Scientist: A tyrosine on a helix stands out in this site, which belongs to a zinc-finger domain-containing protein from Eubacteriales. The binder is a nanobody.

The target sequence is: MQPKYEPSPTPAPNEEAPRGPRCFRCLLSETDHTLYETVRAYIDSLSPELRVPDALYRERLAACTSCKNLINGLCGLCGCFVEARAAKTGSRCPAAAPRW

The starting nanobody is: QVQLVESGGGLVQAGGSLRLSCAASGNIDDTNIWGWYRQTPGSQRELVATILMIRGRSAGNTNYVDSVKGRFTISGDNAKNTVYLQMSSLKPEDTAVYYCNLYDFDLSRGRDYAYWGQGTQVTVSS

Predicted starting complex, target first:
């Protein structure tokens, strides 16, 4: 699926060449600590009932780090930071056969 | 859908200042992460600064890469769906195309969206 823009950072128009090295199955916390700190601030801003317990969060991230759609912390299916999406109780993996 | 338009780039002498703007057209949700990135020809795109914006809160959480700390300031104006990058003490190595990026978090629908601008050139002469 083509979102309005690709999940990786690309120049407009979308579908331009990739922006720097692609790290397959890598989280933001592994590839971009500065952006990860802002993503973490978002997760911390969520009310406790909107965040999943830590054990479930780790299980969801483990599923993402074994998934071919994860590149530089972003899921190729939704264009979202998996570290943010996996933290939310109302979220589900966007794949047709969800991994979580 | 949302479109991002950057402005404010140009040619400036080393030691000078510029203010970049990035405005979102269309409806965005109450919570989003904005970022400024930059890229020189033949190099990978580099994150410069990020801000977490939550409508109804006066100050966003900001983070910067080390190379711009103390010289660049990211800020936002929720009423205008706009973020800014105030660049001061500019150096020739800051020369790049600067891109705006928005990650819009939609808690009601459970979908997050990423948007990119077309970029604005900043050239710092020595």
């Amino acid at each position: 699926m083509q979102p309005k823009y690709e999940p990786s950072p690309t120049p407009a128009p979308n579908e331009e060449a990739p922006r720097g090295p692609r790290c397959f199955r890598c989280l933001l916390s592994e590839t971009d600590h500065t952006l990860y700190e802002t993503v973490r601030a978002y997760i911390d801003s969520l009310s406790p009932e909107l965040r999943v317990p830590d054990a479930l969060y780790r299980e969801r991230l483990a599923a993402c780090t074994s998934c071919k759609n994860l590149i530089n912390g972003l899921c190729g299916l939704c264009g979202c930071f998996v570290e943010a999406r996996a933290a939310k109780t109302g979220s589900r993996c966007p794949a047709a056969a969800p991994r979580w | 859908q949302v479109q991002l338009v950057e402005s404010g780039g140009g040619l400036v002498q080393a030691g000078g200042s510029l203010r970049l703007s990035c405005a979102a057209s269309g409806n965005i949700d109450d919570t989003n992460i904005w970022g400024w990135y930059r890229q020189t020809p033949g190099s990978q795109r580099e994150l410069v600064a990020t801000i977490l914006m939550i409508r109804g809160r006066s100050a966003g959480n900001t983070n910067y890469v080390d190379s711009v700390k103390g010289r660049f300031t990211i800020s936002g104006d929720n009423a205008k769906n706009t973020v800014y990058l105030q660049m001061s003490s500019l150096k020739p190595e800051d020369t790049a195309v600067y891109y705006c990026n928005l990650y819009d978090f939609d808690l009601s629908r459970g979908r997050d969206y990423a948007y990119w601008g077309q970029g604005t050139q900043v050239t710092v002469s020595s």

Colleague: That is target Tyr42, which meets all three of the nanobody's binding loops, or CDRs. Numbering is sequential along each chain and follows no antibody scheme. Every structure and binding effect here is computed, not measured.

Scientist: What does the replacement p.Met53Ile do in CDR2, where the methionine has no stable target contact?

Colleague: It is predicted to be harmful, so the starting design remains the running best. Isoleucine finds no partner either, and although the binder shifts, the contacts don't explain the loss.

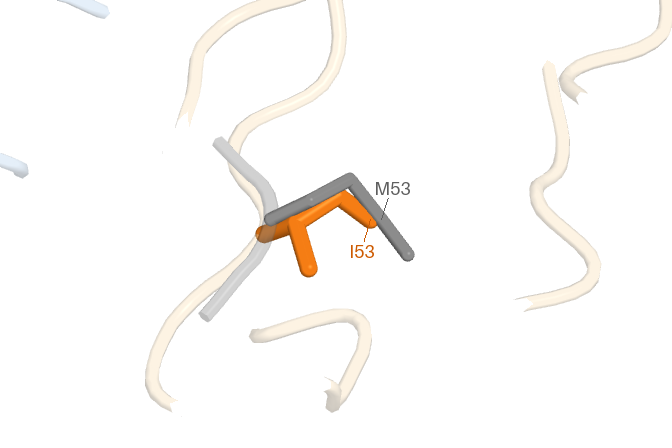
The p.Met53Ile site has no target residue near enough to draw; close-ups show old side chains in gray, new ones in orange and target residues in blue. Each close-up shows one of several predicted models, with close polar atoms joined by dashes; the text follows the consensus of the predictions, so the two can differ.

Scientist: Its neighbor Leu52 rests against target Ala41 and Tyr42. What about p.Leu52Pro?

Colleague: That is predicted to be very deleterious, and no reliable binding arrangement emerges. Proline probably sacrifices leucine's hydrophobic fit while constraining the backbone.

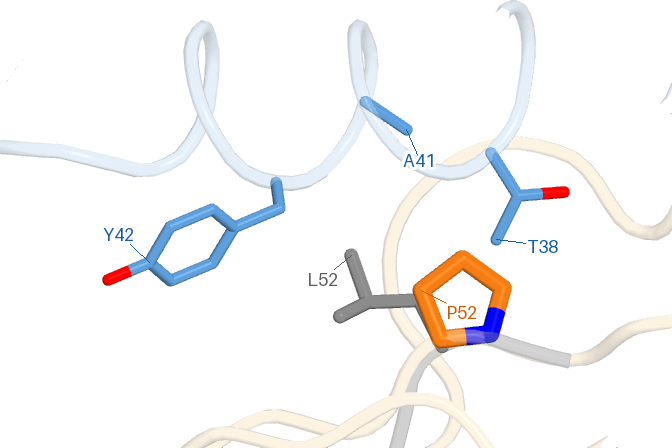
The p.Leu52Pro variant is overlaid on the earlier pose, with target Thr38, Ala41 and Tyr42.

Scientist: In CDR3, Asp112 forms a salt bridge with target Lys88. How does p.Asp112Tyr fare?

Colleague: It is predicted to be strongly harmful. The new ring lies against target Cys80, and the binder moves, bringing its Tyr37 and Tyr103 to target Arg19. Those gains apparently cannot offset the lost charge pair or the added bulk.

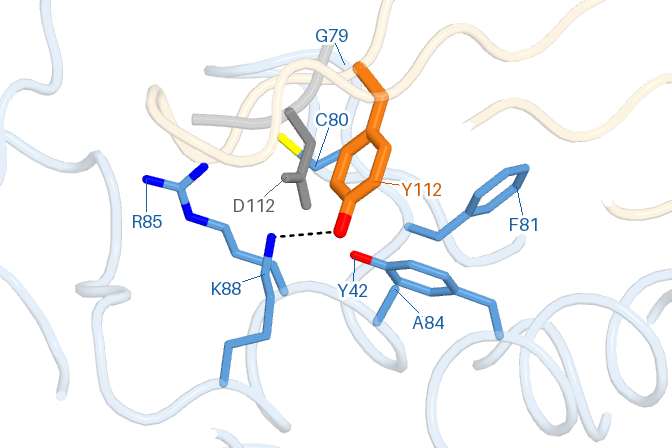
The p.Asp112Tyr site is shown with target residues including Cys80, Phe81 and Lys88.

Scientist: Consider p.Thr31Arg/p.Tyr103Leu. Thr31 in CDR1 touches target Tyr42, and Tyr103 in CDR3 touches target Phe81.

Colleague: The pair is predicted to be beneficial and becomes the running best. In a shifted pose, arginine keeps the Tyr42 contact and hydrogen-bonds to the side chain and backbone of target Ser45, while leucine still meets Phe81. Arginine's reach may help, but this variant cannot separate the two replacements.

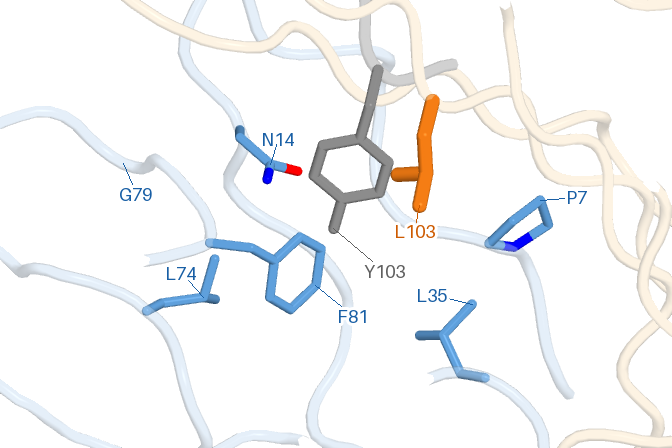
The p.Tyr103Leu replacement appears among target residues including Leu35, Leu74 and Phe81.

Scientist: Building on that, what about p.Thr50Met/p.Leu52Met in CDR2? Thr50 sits against target Thr38, and Leu52 against target Ala41 and Tyr42.

Colleague: Together they are predicted to be severely harmful, leaving the binder without a trustworthy placement. Long, flexible methionines may fit this helix face poorly, though either could be responsible.

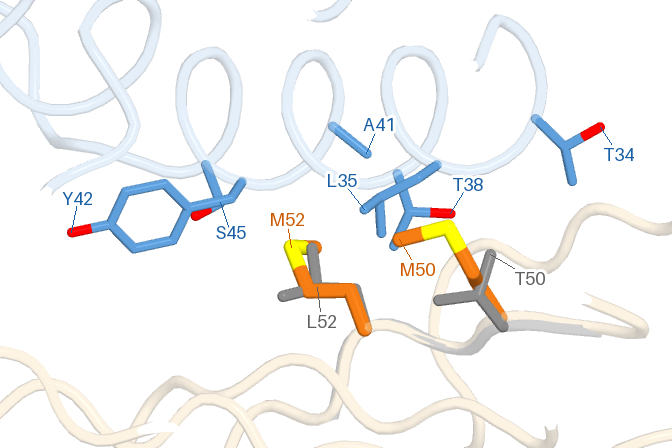
The p.Thr50Met/p.Leu52Met variant is superimposed on the earlier pose, near target Thr38, Ala41 and Tyr42.

Scientist: Tyr115 in CDR3 contacts target Thr10. What happens with p.Tyr115Gly?

Colleague: It is predicted to be deleterious. Glycine holds no lasting contact, and the binder adopts a different pose. Removing the ring may cost packing and loosen the loop.

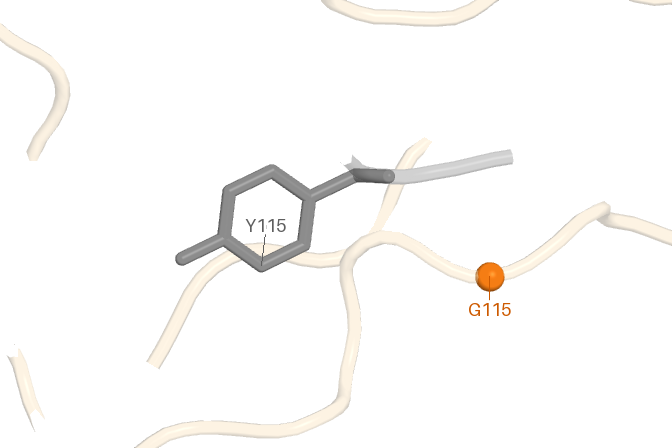
For p.Tyr115Gly, the old binder is laid onto the new pose, with no target residue close enough to show.

Scientist: And p.Tyr113Arg, at a CDR3 position with no consistent target partner?

Colleague: That is predicted to be neutral, so the running best stands. Arginine doesn't engage the target either, which probably explains the tolerance.

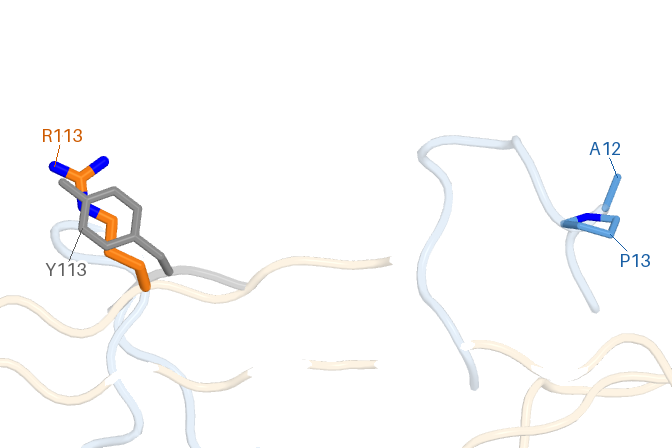
The p.Tyr113Arg site is drawn with target Ala12 and Pro13.

Scientist: Arg111 in the same loop hydrogen-bonds to the backbone of target Cys78. What does reversing its charge with p.Arg111Glu do?

Colleague: It is predicted to be harmless, but isn't kept. Glutamate touches target Lys4 and forms a salt bridge with target Arg85. As the pose shifts, binder Ala114 meets target Tyr5, while binder Gly110 loses its backbone hydrogen bond to Arg85. The gains and losses may cancel.

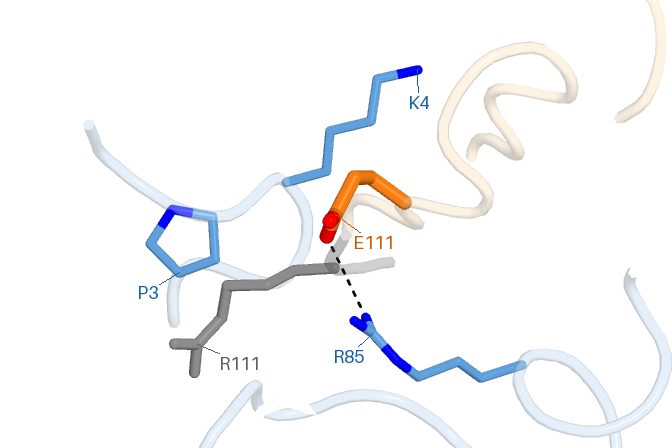
For p.Arg111Glu, the old binder is overlaid on the new pose beside target Pro3, Lys4 and Arg85.

Scientist: How about p.Thr50Tyr/p.Gly110Glu? Binder Thr50 contacts target Thr38, and Gly110 has that backbone bond to target Arg85.

Colleague: This variant is predicted to be highly deleterious. Tyrosine spreads over target Thr34, Leu35 and Thr38, and glutamate keeps the backbone bond. CDR3 gains some packing, but framework Leu47 and Val65 lose hold of target Leu35 and Thr34. The ring may wedge the framework away, although glutamate could contribute too.

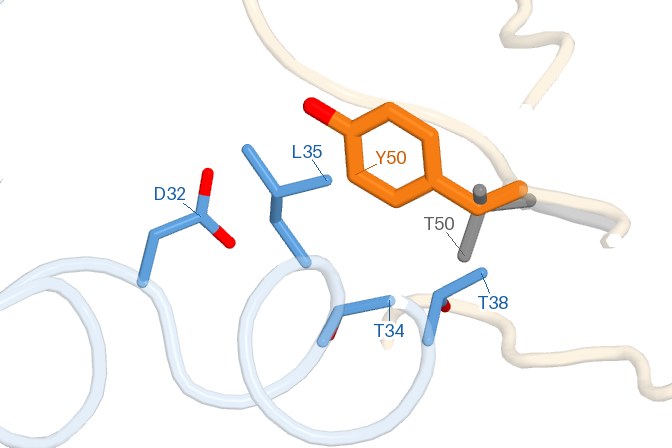
The p.Thr50Tyr replacement is shown with target Asp32, Thr34, Leu35 and Thr38.

Scientist: What of p.Thr50Phe/p.Ile54Thr? It changes the same threonine against target Thr38, plus a CDR2 isoleucine that grazes target Ser45.

Colleague: It is predicted to be very harmful, with no dependable pose. Every variant enlarging binder position 50 fares much worse, suggesting limited room there, though none changes that position alone.

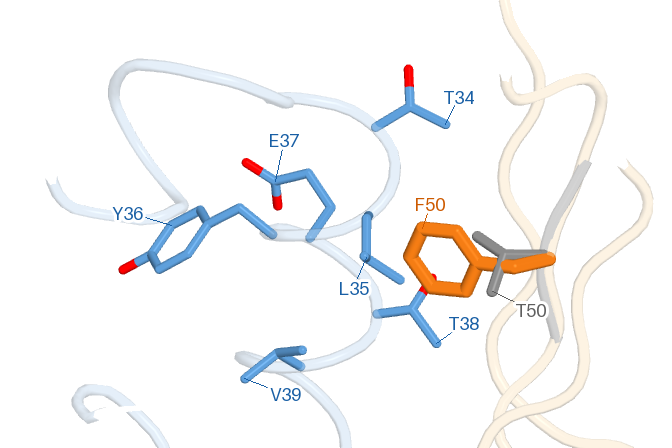
The p.Thr50Phe replacement is laid onto the earlier pose, beside target residues Thr34 through Val39.

Scientist: Arg109 in CDR3 has no persistent target contact. What comes of p.Arg109Glu?

Colleague: The reversal is predicted to be neutral and isn't carried forward. Glutamate also stays unengaged, while a shift brings framework Gln44 against target Pro18. Charge here seems to matter little.

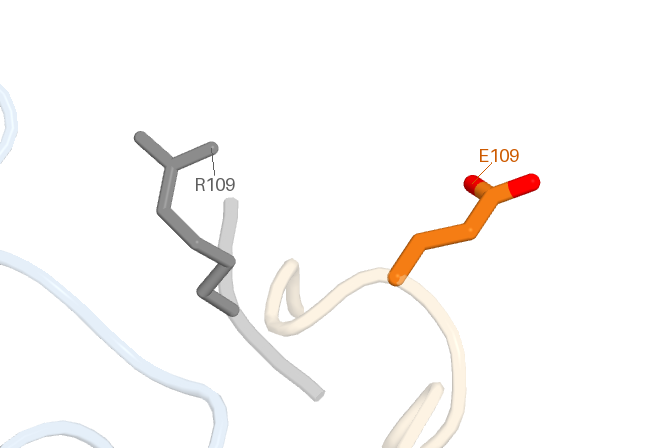
For p.Arg109Glu, the old binder is superimposed on the new pose, with no target residue in drawing range.

Scientist: In the running best, binder Asp112 lies against target Cys80. What about p.Asp112Glu?

Colleague: It is predicted to be harmless, and aspartate stays. With a shift in pose, glutamate retains the Cys80 contact and hydrogen-bonds to the backbone of target Phe81. Given the tyrosine result, the position seems to suit either acid better than a bulky ring.

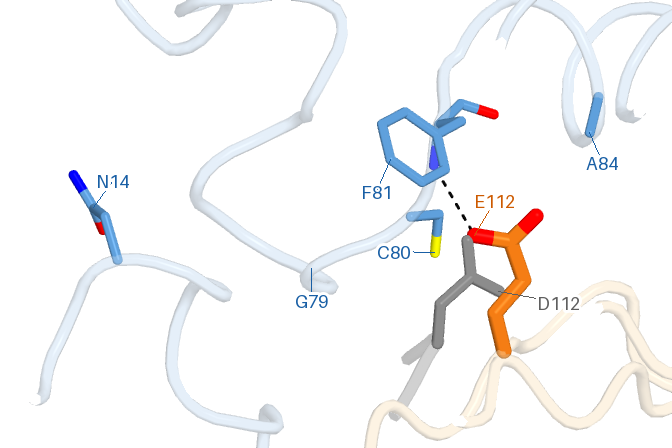
The p.Asp112Glu site appears with target residues including Gly79, Cys80 and Phe81.

Scientist: Binder Leu103 leans on target Phe81. How does p.Leu103Pro turn out?

Colleague: It is predicted to be strongly deleterious. Proline touches target Cys80 and Phe81, and CDR1 gains some packing as the binder moves. However, binder Val65, Gly110 and Asp112 lose their contacts with target Thr34, Arg85 and Cys80. Proline probably distorts the base of CDR3, with effects across the interface.

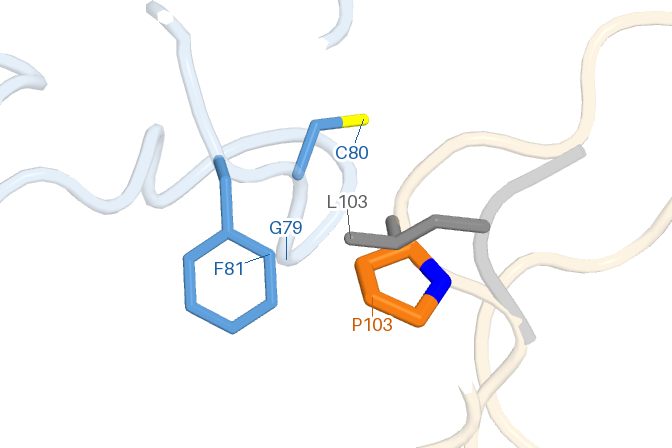
For p.Leu103Pro, the old binder is placed on the new pose, with target Gly79, Cys80 and Phe81.

Scientist: Leu107 in CDR3 only brushes target Tyr42, Leu46 and Lys88. What does p.Leu107Asp do?

Colleague: It is predicted to be helpful and joins Arg31 and Leu103 in the running best. The pose adjusts, and aspartate hydrogen-bonds to target Tyr42 while resting against Leu46. A carboxylate can accept a bond from the tyrosine hydroxyl, which likely suits this spot better than a loosely placed hydrophobic group.

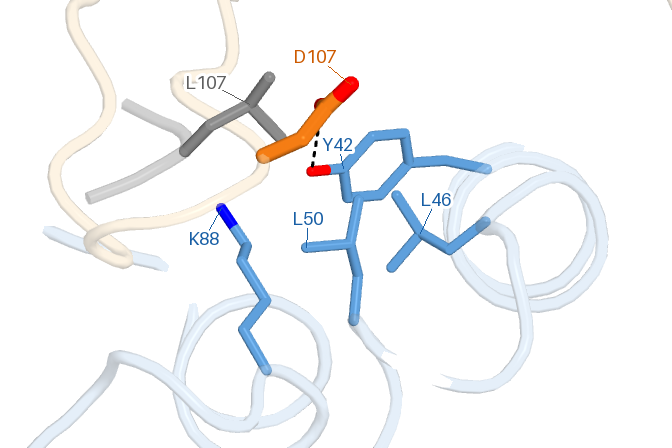
The p.Leu107Asp replacement is shown with target Tyr42, Leu46, Leu50 and Lys88.

Scientist: Take p.Arg31Gly/p.Arg109Glu. Binder Arg31 contacts target Tyr42 and bonds to Ser45, while binder Arg109 now skims target Tyr5, Gly90 and Ser91.

Colleague: The combination is predicted to be harmful. Glycine loses the Ser45 bonds and hardly reaches Tyr42, and glutamate only skims Gly90 and Ser91. Since p.Arg109Glu alone is neutral in an earlier design, losing Arg31 is the likelier cause.

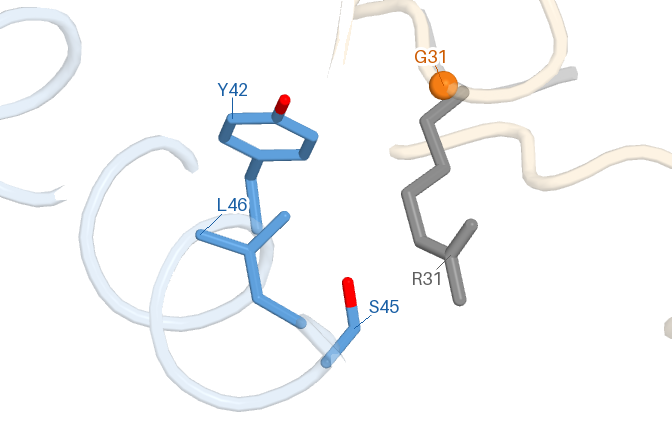
The p.Arg31Gly replacement is drawn beside target Tyr42, Ser45 and Leu46.

Scientist: Asp29 in CDR1 makes no stable contact with the target. And p.Asp29Glu?

Colleague: That is predicted to be beneficial, and it enters the running best. Glutamate has no regular partner either, so the contacts leave the gain unexplained.

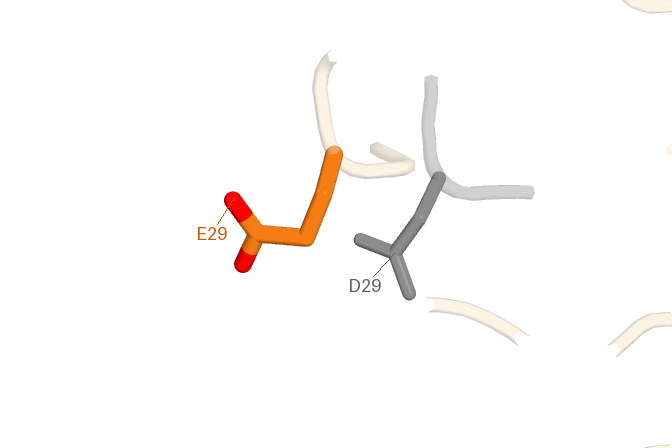
The p.Asp29Glu site has no target residue near enough to display.

Scientist: Binder Gly110 now makes only glancing contact with target Arg85. What follows from p.Gly110Lys?

Colleague: It is predicted to be deleterious. Lysine bonds through its backbone to Arg85 and lies against target Gly90 and Ser91, but the pose shifts and binder Ser108 loses its backbone-to-backbone hydrogen bond with Gly90. The added side chain may pull the loop out of register.

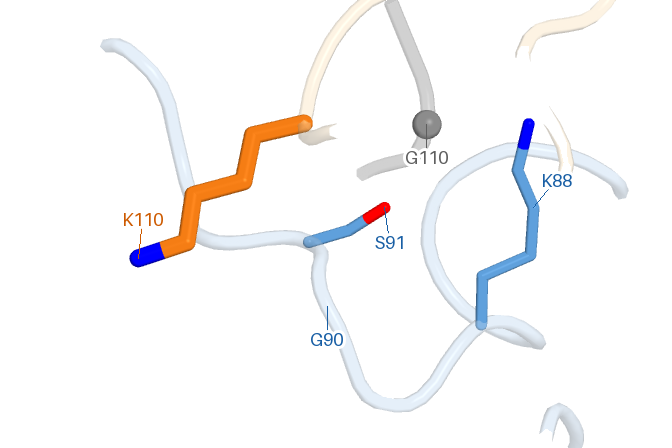
The p.Gly110Lys replacement appears with target Lys88, Gly90 and Ser91.

Scientist: Which design is best overall?

Colleague: The one carrying p.Asp29Glu/p.Thr31Arg/p.Tyr103Leu/p.Leu107Asp. It is predicted to be far better than the start, and its interface is modelled with confidence.

Its sequence is: QVQLVESGGGLVQAGGSLRLSCAASGNIEDRNIWGWYRQTPGSQRELVATILMIRGRSAGNTNYVDSVKGRFTISGDNAKNTVYLQMSSLKPEDTAVYYCNLLDFDDSRGRDYAYWGQGTQVTVSS

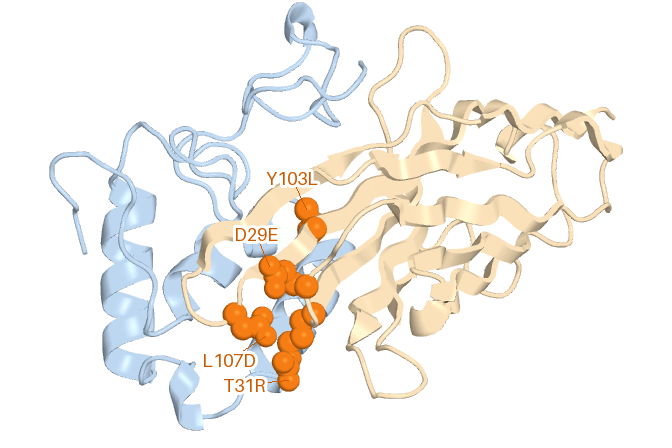
The final complex shows the target in pale blue and the binder in pale orange, with side chains that differ from the start as orange spheres.

Scientist: So what does this target want from a binder?

Colleague: The predictions favor surrounding target Tyr42 with hydrophobic Leu52 and Phe105, a hydrogen-bond acceptor in Asp107, and a long donor in Arg31 that also reaches target Ser45. Along that helix, small, polar binder Thr50 and Asn63 bond to target Thr38, while binder Ile33, Leu47 and Val65 supply nonpolar packing.

In CDR3, they favor hydrophobic Leu103 against target Phe81 and an acid at position 112, where aspartate pairs with target Lys88. The loop should keep the backbone bonds from its Asp106 and Ser108 to target Lys88 and Gly90. Glutamate at binder position 29 is also preferred, for unclear reasons.

They disfavor proline at binder positions 52 and 103, isoleucine at 53, lysine at 110, tyrosine at 112 and glycine at 115, and probably glycine at 31 and bulk at 50. Several variants gain contacts yet fare worse, so a new contact has to be weighed against whatever it displaces.